# Tuning a nanobody against a bacterial mRNA interferase

The nanobody covers a patch of loops and short stretches of strand on a bacterial mRNA interferase, an RNA-cleaving toxin. The surface combines a phenylalanine, basic side chains and accessible backbone groups, and the binder meets it mostly through CDR3.

Target: MRRGEVWTLRDGGYASKARPVVVVQDESVAEFDSVILCLLTSYDSDGMPTRVKISPSGDNGLFKTSYVMADKIISVDKALLGERIGVLDDEDMELVGRSLAMILGLS

Starting binder: DVQLVESGGGLVQPGGSLRLSCAASGRTISDYYMGWFRQAPGKAREFVVAIISDDTTIDAVSLEGRFTISRDNAKNTVYLQINSLRPEDTAVYYCASVHSDEDEVTPSTSNFDYWGQGTLVTVSS

Modelled complex:
Amino acid sequence: MRRGEVWTLRDGGYASKARPVVVVQDESVAEFDSVILCLLTSYDSDGMPTRVKISPSGDNGLFKTSYVMADKIISVDKALLGERIGVLDDEDMELVGRSLAMILGLS
Amino acid sequence: DVQLVESGGGLVQPGGSLRLSCAASGRTISDYYMGWFRQAPGKAREFVVAIISDDTTIDAVSLEGRFTISRDNAKNTVYLQINSLRPEDTAVYYCASVHSDEDEVTPSTSNFDYWGQGTLVTVSS
């Protein structure tokens, strides 16, 4: 798994719908059974500084305008990831990185 | 609710091409994300491709772009063009849909609500 990849995550019971997540963990951090992710939502989050707007594309696998939620950082067992559905471009991941630095007090 | 009927499956030679059709009724396909899935014998059903607008498709990462979805809104029909067919493409192909108002849609079986009966594609070895 590499930073910027978009995956499906099953969280909850058998009948739960899969949801999109983005890998925010740096590639140099690869020896753990877990991975650090941000959740994605299609709920309109324009104007929220901790939410990064992503337009749908064939490269990122998103069906509709979505927002990377820098405020929803999670660590999960890699076994909970389903399939890789795409990758965010470098411009989007730069904005994600800035939002993460802001919410974590690193900027 | 939308009803989906696939057609066009059959026996093909390796390297050949095939076009599948999915006729929709009950609702217009313009209100739905339309996609194709497939299920090989003994395997889980897997995503192939979806169309989310006239200009935008979502392709399964693992399938190398040999599968092209298109739609004809006037005929309320979705198509799957399969090129450079390989024996591993042998599967039942399913047309599926989910309403475009749904949140958190991913190209997975759990996110698609309406399914056709499937059409069998066999690629001779």
């Amino acid at each position: 798994m590499r930073r910027g990849e978009v995956w499906t995550l099953r969280d909850g019971g058998y009948a739960s719908k899969a949801r999109p997540v983005v890998v925010v963990q740096d590639e140099s951090v690869a020896e753990f059974d877990s991975v650090i992710l941000c959740l994605l939502t299609s709920y309109d989050s324009d104007g929220m500084p901790t939410r990064v707007k992503i337009s749908p594309s064939g490269d990122n696998g998103l069906f509709k305008t979505s927002y990377v939620m820098a405020d929803k950082i999670i660590s999960v067992d890699k076994a909970l990831l389903g399939e890789r559905i795409g990758v965010l471009d470098d411009e989007d991941m730069e904005l994600v990185g800035r939002s993460l630095a802001m919410i974590l007090g690193l900027s | 609710d939308v009803q989906l009927v696939e057609s066009g499956g059959g026996l093909v030679q390796p390297g050949g091409s095939l076009r599948l059709s999915c006729a929709a009724s009950g609702r217009t396909i313009s209100d739905y994300y339309m996609g194709w899935f497939r299920q090989a014998p003994g395997k889980a059903r897997e995503f192939v491709v979806a169309i989310i607008s006239d200009d935008t498709t979502i392709d399964a990462v693992s399938l190398e772009g040999r599968f092209t979805i298109s739609r004809d809104n006037a005929k309320n029909t979705v198509y799957l063009q399969i090129n450079s067919l390989r024996p591993e493409d042998t599967a039942v192909y399913y047309c599926a849909s989910v309403h475009s108002d749904e949140d958190e849609v991913t190209p997975s079986t759990s996110n698609f609500d309406y399914w056709g009966q499937g059409t069998l594609v066999t690629v001779s070895s």

All structures and outcomes here come from computational prediction, and none has been measured. Each design modifies the best one so far, called the working design. Numbering runs sequentially along each chain and follows no antibody scheme.

## Design 1

The replacement modeled here is Glu102Val, and it appears to impair binding severely. In the binder's CDR3, Glu102 forms a salt bridge with target Lys17 and a backbone hydrogen bond to target Lys64. Valine yields no reliable pose, plausibly because it cannot supply the charge pair.

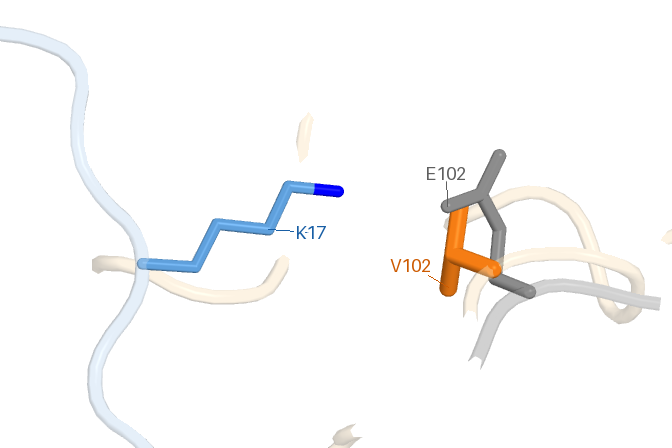
Glu102Val near target Lys17, with the old side chain gray, the new one orange and the target blue. These views use one predicted model apiece and draw its polar contacts as dashes; the text counts only contacts that most of the models share.

## Design 2

For Ile52Phe/Pro107Phe, predicted binding is far weaker than the working design's. Binder Ile52 (CDR2) and Pro107 (CDR3) both rest against target Phe63, and the proline also meets target Ile85. Two added rings may crowd this area, but the complex is too uncertain to tell.

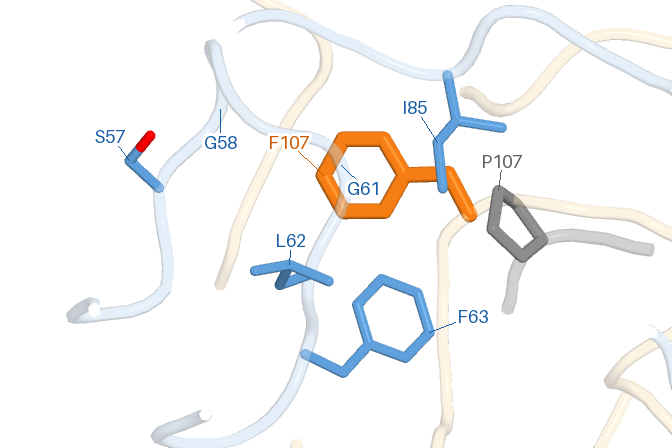
Pro107Phe beside target Gly61, Phe63 and Ile85.

## Design 3

The binder receives Ser100Tyr/Glu104Thr, and its computed grip loosens sharply. In CDR3, Ser100 bonds through its backbone to target Lys64, while Glu104 hydrogen-bonds to target Thr41 and Ser42. Without a dependable pose, tyrosine's bulk and threonine's shorter reach both remain suspects.

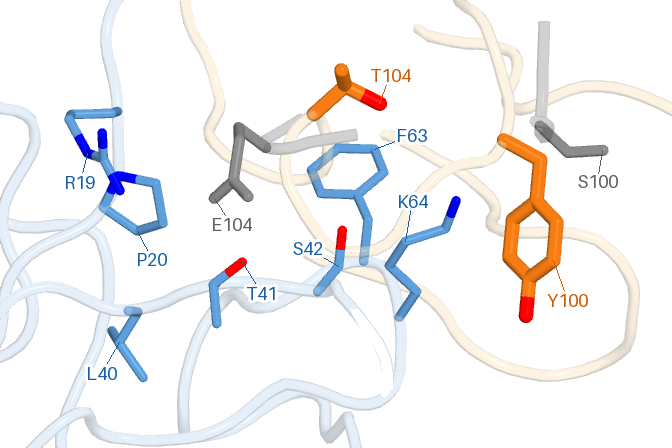
Ser100Tyr/Glu104Thr laid onto the earlier pose, near target Thr41, Ser42 and Lys64.

## Design 4

Modeled together, Ile58Val/Ser100Asn/Glu102Ile/Asp113Glu appear to weaken binding greatly. Binder Ile58 in CDR2 normally touches target Gly61, and binder Glu102 and Asp113 both pair with target Lys17. Removing one acid and lengthening the other may disrupt that pairing, though no trustworthy structure emerges.

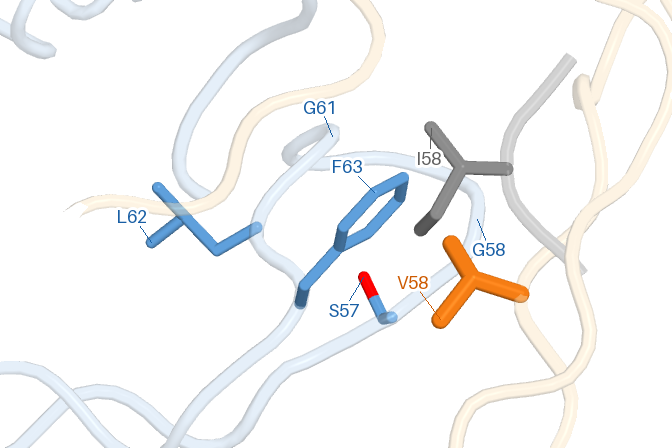
Ile58Val near target Ser57, Gly61 and Phe63.

## Design 5

The Ile52Met/Ser110Asp variant is predicted to bind more weakly than the working design. It puts a flexible chain where binder Ile52 meets target Phe63, and a charge where binder Ser110 bonds to target Ala18's backbone. Its placement is uncertain, leaving the cause open.

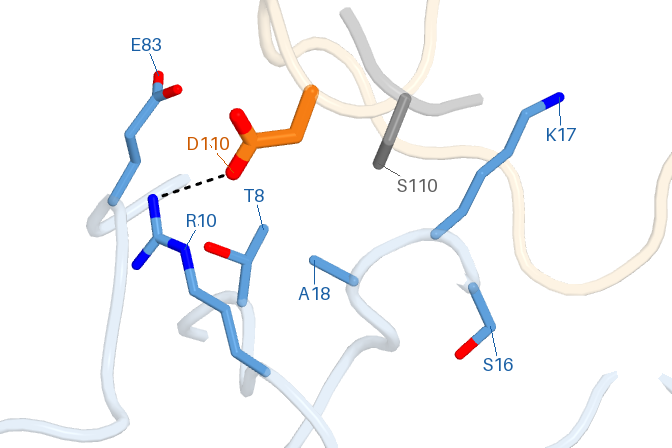
Ser110Asp near target Lys17, Ala18 and Glu83.

## Design 6

With Phe112Leu, the binder's predicted hold becomes much looser. Phe112 in CDR3 lies against target Phe63, and the leucine variant finds no convincing pose. This lone replacement suggests that the ring's size or flat face matters beyond simple hydrophobicity.

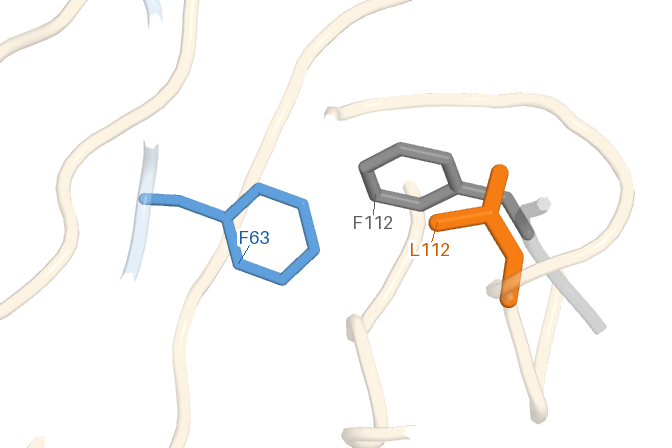
Phe112Leu beside target Phe63.

## Design 7

Here Tyr33Trp is modeled, and binding appears to suffer badly. Tyr33 in CDR1 contacts target Phe63 and Lys64. Tryptophan stays aromatic but may be too broad for this spot, although there is no reliable geometry to confirm that.

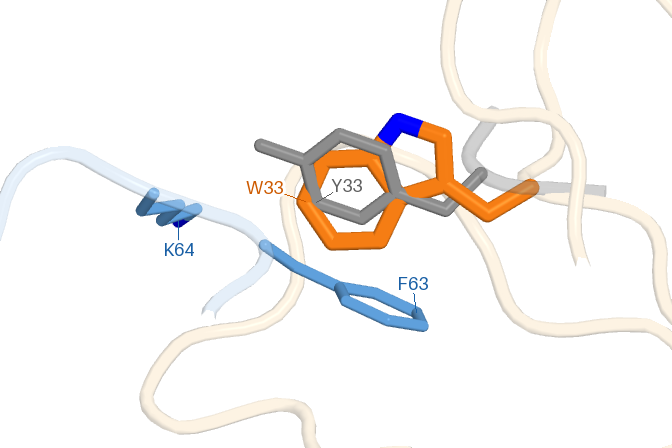
Tyr33Trp beside target Phe63 and Lys64.

## Design 8

For Glu104Asp, computed binding is stronger than the working design's. The shorter acid gives up target Thr41, keeps both hydrogen bonds to target Ser42 and adds another to it. Next door, binder Asp103 gains a salt bridge with target Lys64, so aspartate's shape may let the loop settle better. Glu104Asp is carried forward.

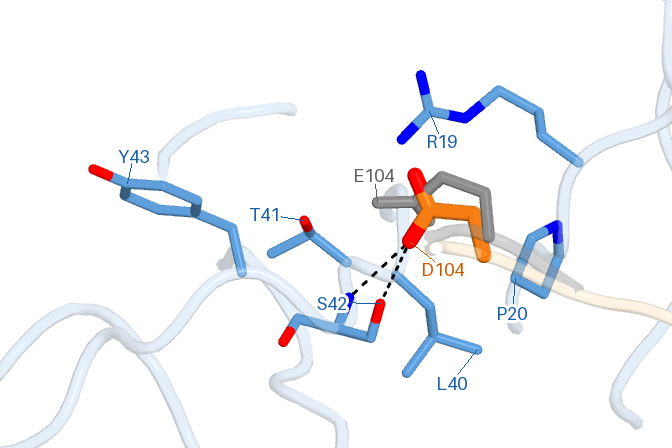
Glu104Asp near target Thr41, Ser42 and Tyr43.

## Design 9

Ala50Leu/Ser100Gly/Asp104Val/Thr106Ala alters the binder next, and its modeled grip slackens drastically. Valine cannot reproduce binder Asp104's side-chain bonding to target Ser42. Alanine trims binder Thr106, which covers target Thr8, Arg19, Pro20 and Ile85, while leucine adds bulk beside target Phe63. No credible pose separates these effects.

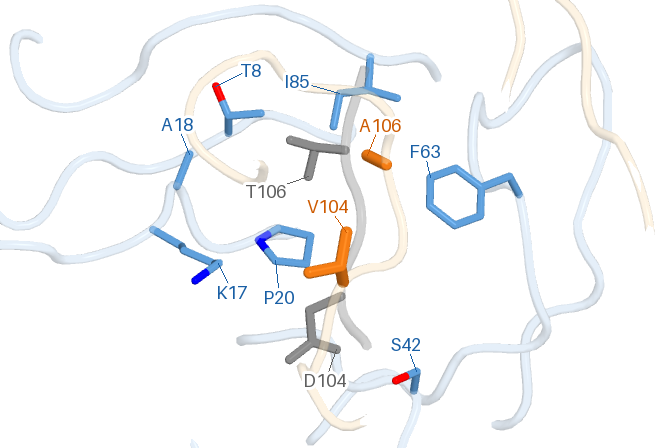
Asp104Val/Thr106Ala near target Pro20, Ser42 and Ile85.

## Design 10

Modeling Tyr33Leu/Asp104Ala/Ser108Asp/Asn111Trp suggests that it impairs binding. Binder Leu33 still reaches target Phe63, and binder Trp111 adds packing against target Lys17 and Arg19. However, binder residues 103 and 104 lose their bonds to target Ser42, and binder Glu102 loses its bridge to target Lys17. The new packing apparently fails to repay these polar losses.

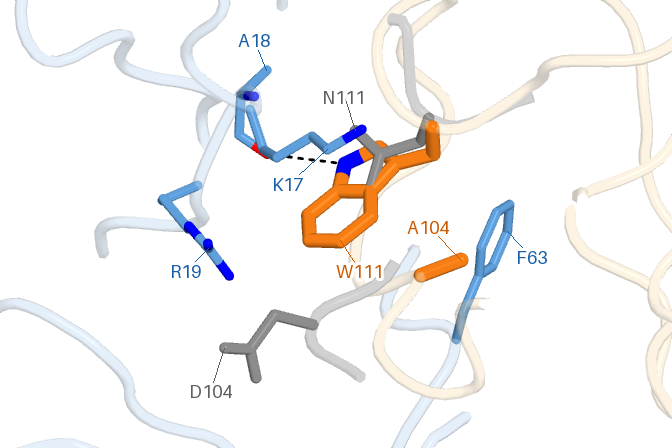
Asp104Ala/Asn111Trp near target Lys17, Arg19 and Phe63, with the old binder laid onto the new pose.

## Design 11

Binding of Ile58Phe/Ser110Glu is predicted to fall far below the working design's. Binder Phe58 reaches target Ser57, Gly58 and Phe63. Binder Glu110 pairs with target Arg10 but also approaches target Glu83, a like charge, and binder Asp103 loses its bridge to target Lys64. Repulsion and a shifted loop may both contribute.

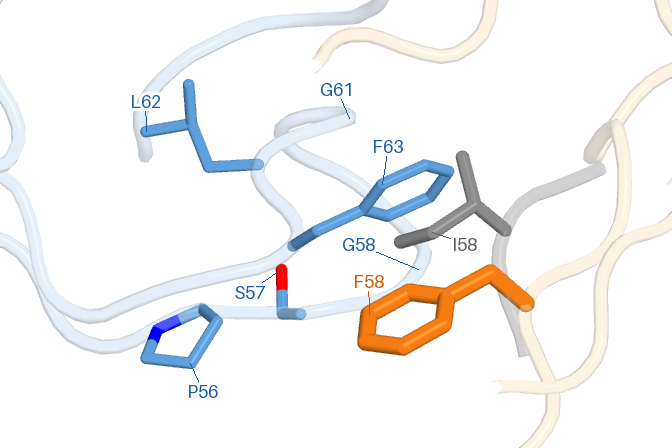
Ile58Phe near target Ser57, Gly58 and Phe63.

## Design 12

The binder takes on Tyr33Glu/Val105Ala/Thr106Trp/Ser108Glu, and its expected grip weakens greatly. Binder Tyr33 and Val105 both flank target Phe63, so a charge and a smaller side chain could erode that nonpolar enclosure. The complex is too poorly defined to blame any one replacement.

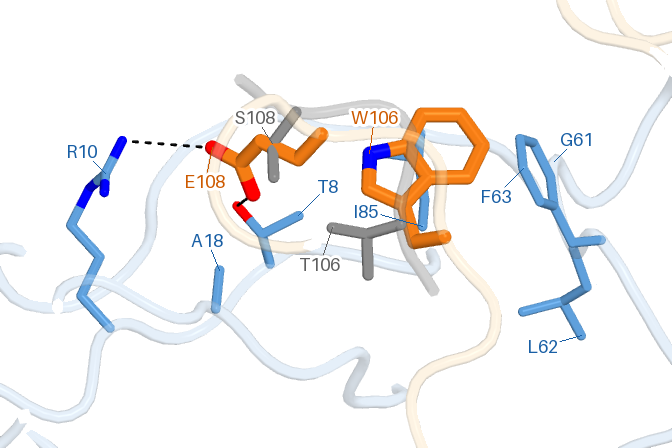
Thr106Trp/Ser108Glu near target Thr8, Ala18 and Ile85.

## Design 13

The pair modeled next is Ile52Gly/Ser110Ile, which appears to damage binding heavily. Glycine removes a side chain that touches target Phe63, and isoleucine lacks a hydroxyl to offer target Ala18's backbone. Either loss could matter, and no firm pose results.

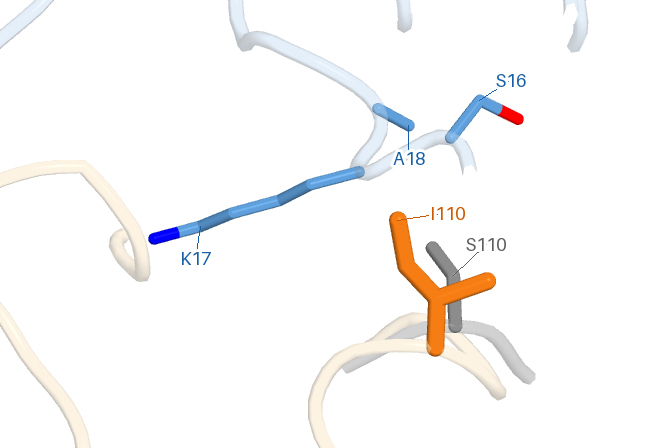
Ser110Ile near target Ser16, Lys17 and Ala18.

## Design 14

For Ser108Asn, predicted binding is weaker than the working design's. Ser108 in CDR3 only grazes target Ala18, whereas asparagine sits against it. That added contact does not explain the decline.

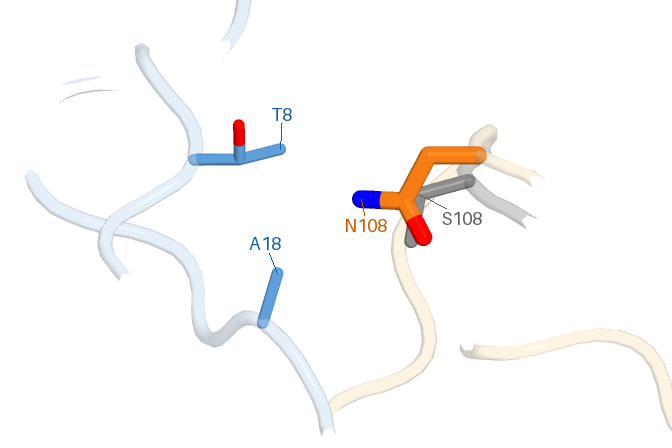
Ser108Asn near target Thr8 and Ala18.

## Design 15

After Ser100Asp/Pro107Ala, the binder's computed grip stays about the same. Binder Asp100 keeps the backbone bond to target Lys64. Unlike proline, binder Ala107 has a backbone NH, and it gains a main-chain bond with target Gly61. Binder Asp103 meanwhile loses its links to target Ser42 and Lys64, perhaps canceling the gain. Neither replacement is kept.

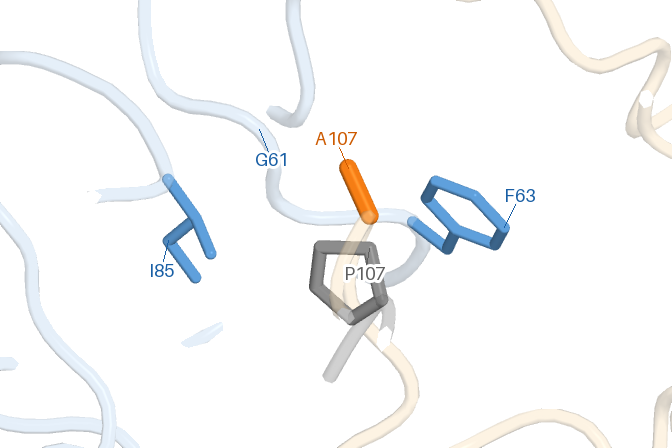
Pro107Ala near target Gly61, Phe63 and Ile85.

## Design 16

Modeled alone, Ser110Glu appears to leave binding essentially unaffected and is not kept. It trades a hydrogen bond to target Ala18 for packing against target Lys17 and Ala18. This replacement by itself therefore cannot account for design 11, where the glutamate sits differently.

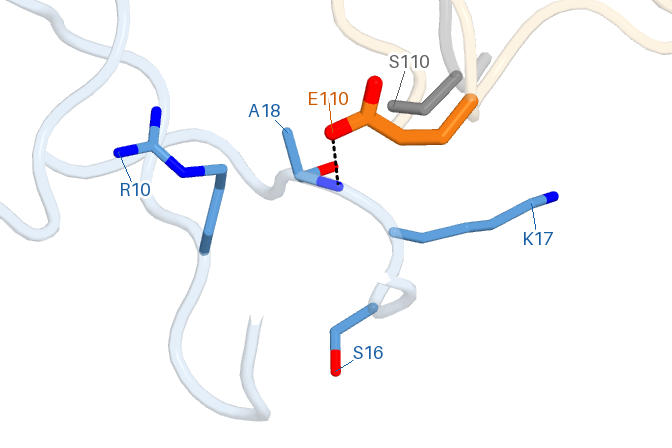
Ser110Glu near target Arg10, Lys17 and Ala18.

## Design 17

The Ile58His/Asp104Tyr/Thr106Val/Ser110Gln variant has weaker predicted binding than the working design. Binder His58 gains a bond to target Ser57's backbone, but binder Tyr104 leaves target Ser42 for Arg19 and Pro20, and binder Gln110 only brushes the surface. The lost hydrogen bonds may outweigh the additions.

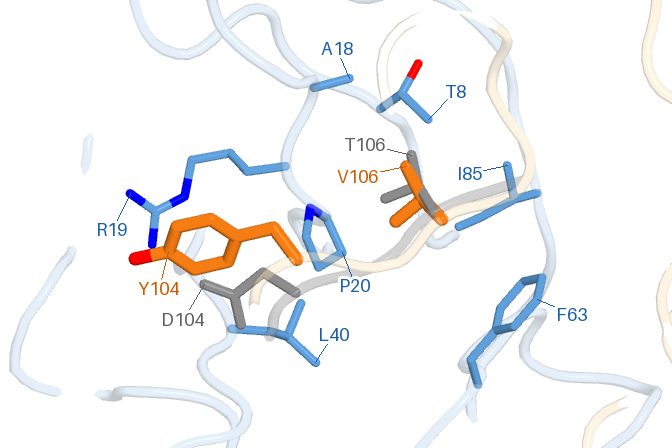
Asp104Tyr/Thr106Val near target Arg19, Pro20 and Ile85.

## Design 18

The binder is altered by Ile58Phe/Asp104Leu/Pro107Asn/Thr109Arg, and its predicted grip tightens greatly. Binder Phe58 spreads over target Pro56, Ser57 and Phe63. Binder Leu104, branched like aspartate but nonpolar, nestles against target Pro20, Leu40, Thr41 and Ser42, so an acid is evidently optional there.

Binder Asn107 bonds to the backbones of target Gly61 and Ile85, and binder Val105 gains a main-chain bond with target Phe63. Binder position 109, previously without a steady contact, now forms a salt bridge with target Glu83. No single replacement can take the credit, and all four are carried forward.

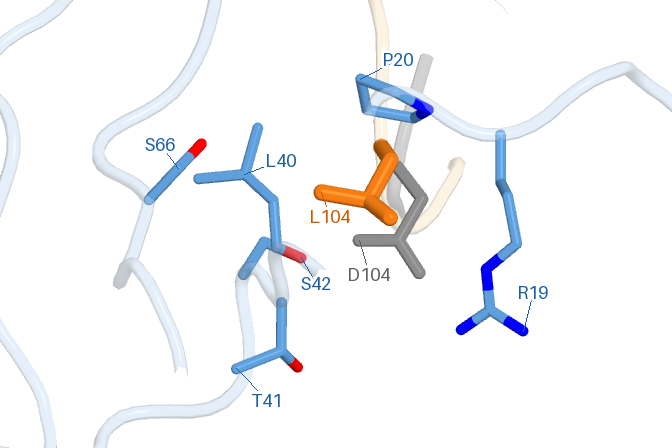
Asp104Leu near target Pro20, Leu40, Thr41 and Ser42.

## Design 19

What is modeled here is Ser108Asn/Asn111Ser, and it appears to enhance binding. Binder Ser108 by now hydrogen-bonds to target Glu83, and asparagine keeps that bond while adding packing against target Thr8 and Ile85. Binder Ser111 preserves a backbone bond to target Lys17, and binder Asp103 gains a bond to target Ser42's backbone. The contrast with design 14 may reflect the remodeled loop or the accompanying Asn111Ser. Both replacements are kept.

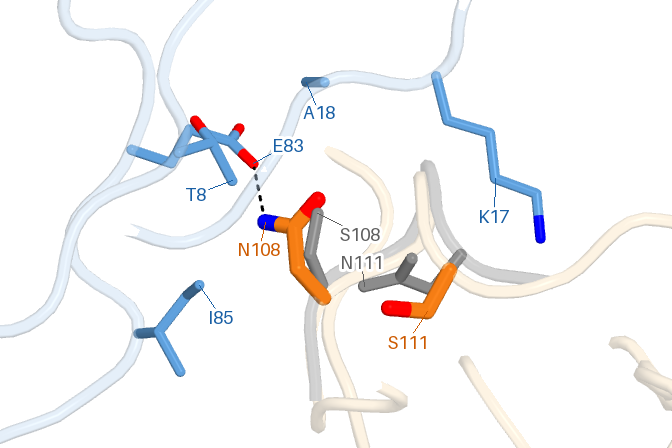
Ser108Asn/Asn111Ser near target Thr8, Lys17, Glu83 and Ile85.

## What this target wants from a binder

Design 19 is the best overall, with far stronger predicted binding than the start. It carries Ile58Phe/Glu104Leu/Pro107Asn/Ser108Asn/Thr109Arg/Asn111Ser.

Final binder: DVQLVESGGGLVQPGGSLRLSCAASGRTISDYYMGWFRQAPGKAREFVVAIISDDTTFDAVSLEGRFTISRDNAKNTVYLQINSLRPEDTAVYYCASVHSDEDLVTNNRSSFDYWGQGTLVTVSS

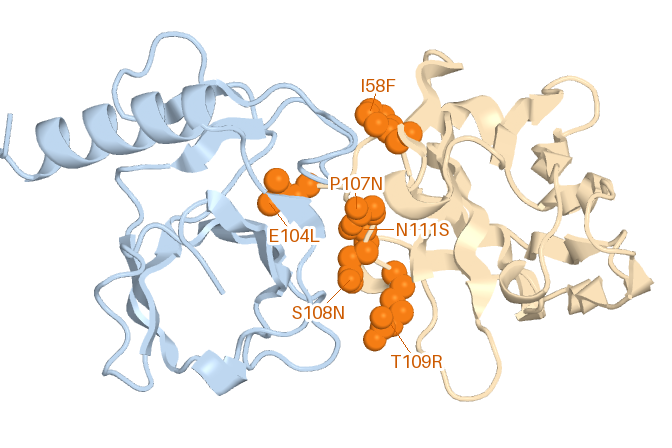
The final complex, with the target pale blue, the binder pale orange and side chains that differ from the start as orange spheres.

The predictions favor a snug, largely nonpolar enclosure for target Phe63, built from binder Tyr33, Phe47, Ala50, Phe58, Val105 and Phe112. They also favor complementary charges, with binder Glu102 and Asp113 facing target Lys17, binder Asp103 facing target Arg19, and binder Arg109 facing target Glu83.

Within CDR3, the preferred combination has leucine at 104 against target Pro20 and Leu40, threonine at 106 against target Pro20 and Ile85, and asparagines at 107 and 108 bonding to target Ile85's backbone and Glu83. Context matters, since binder Phe58 and Asn108 also appear in designs predicted to bind worse.

The clearest things to avoid in the binder are valine in place of the acid at 102, leucine in place of the ring at 112, and tryptophan at 33, each of which alone sharply weakens predicted binding.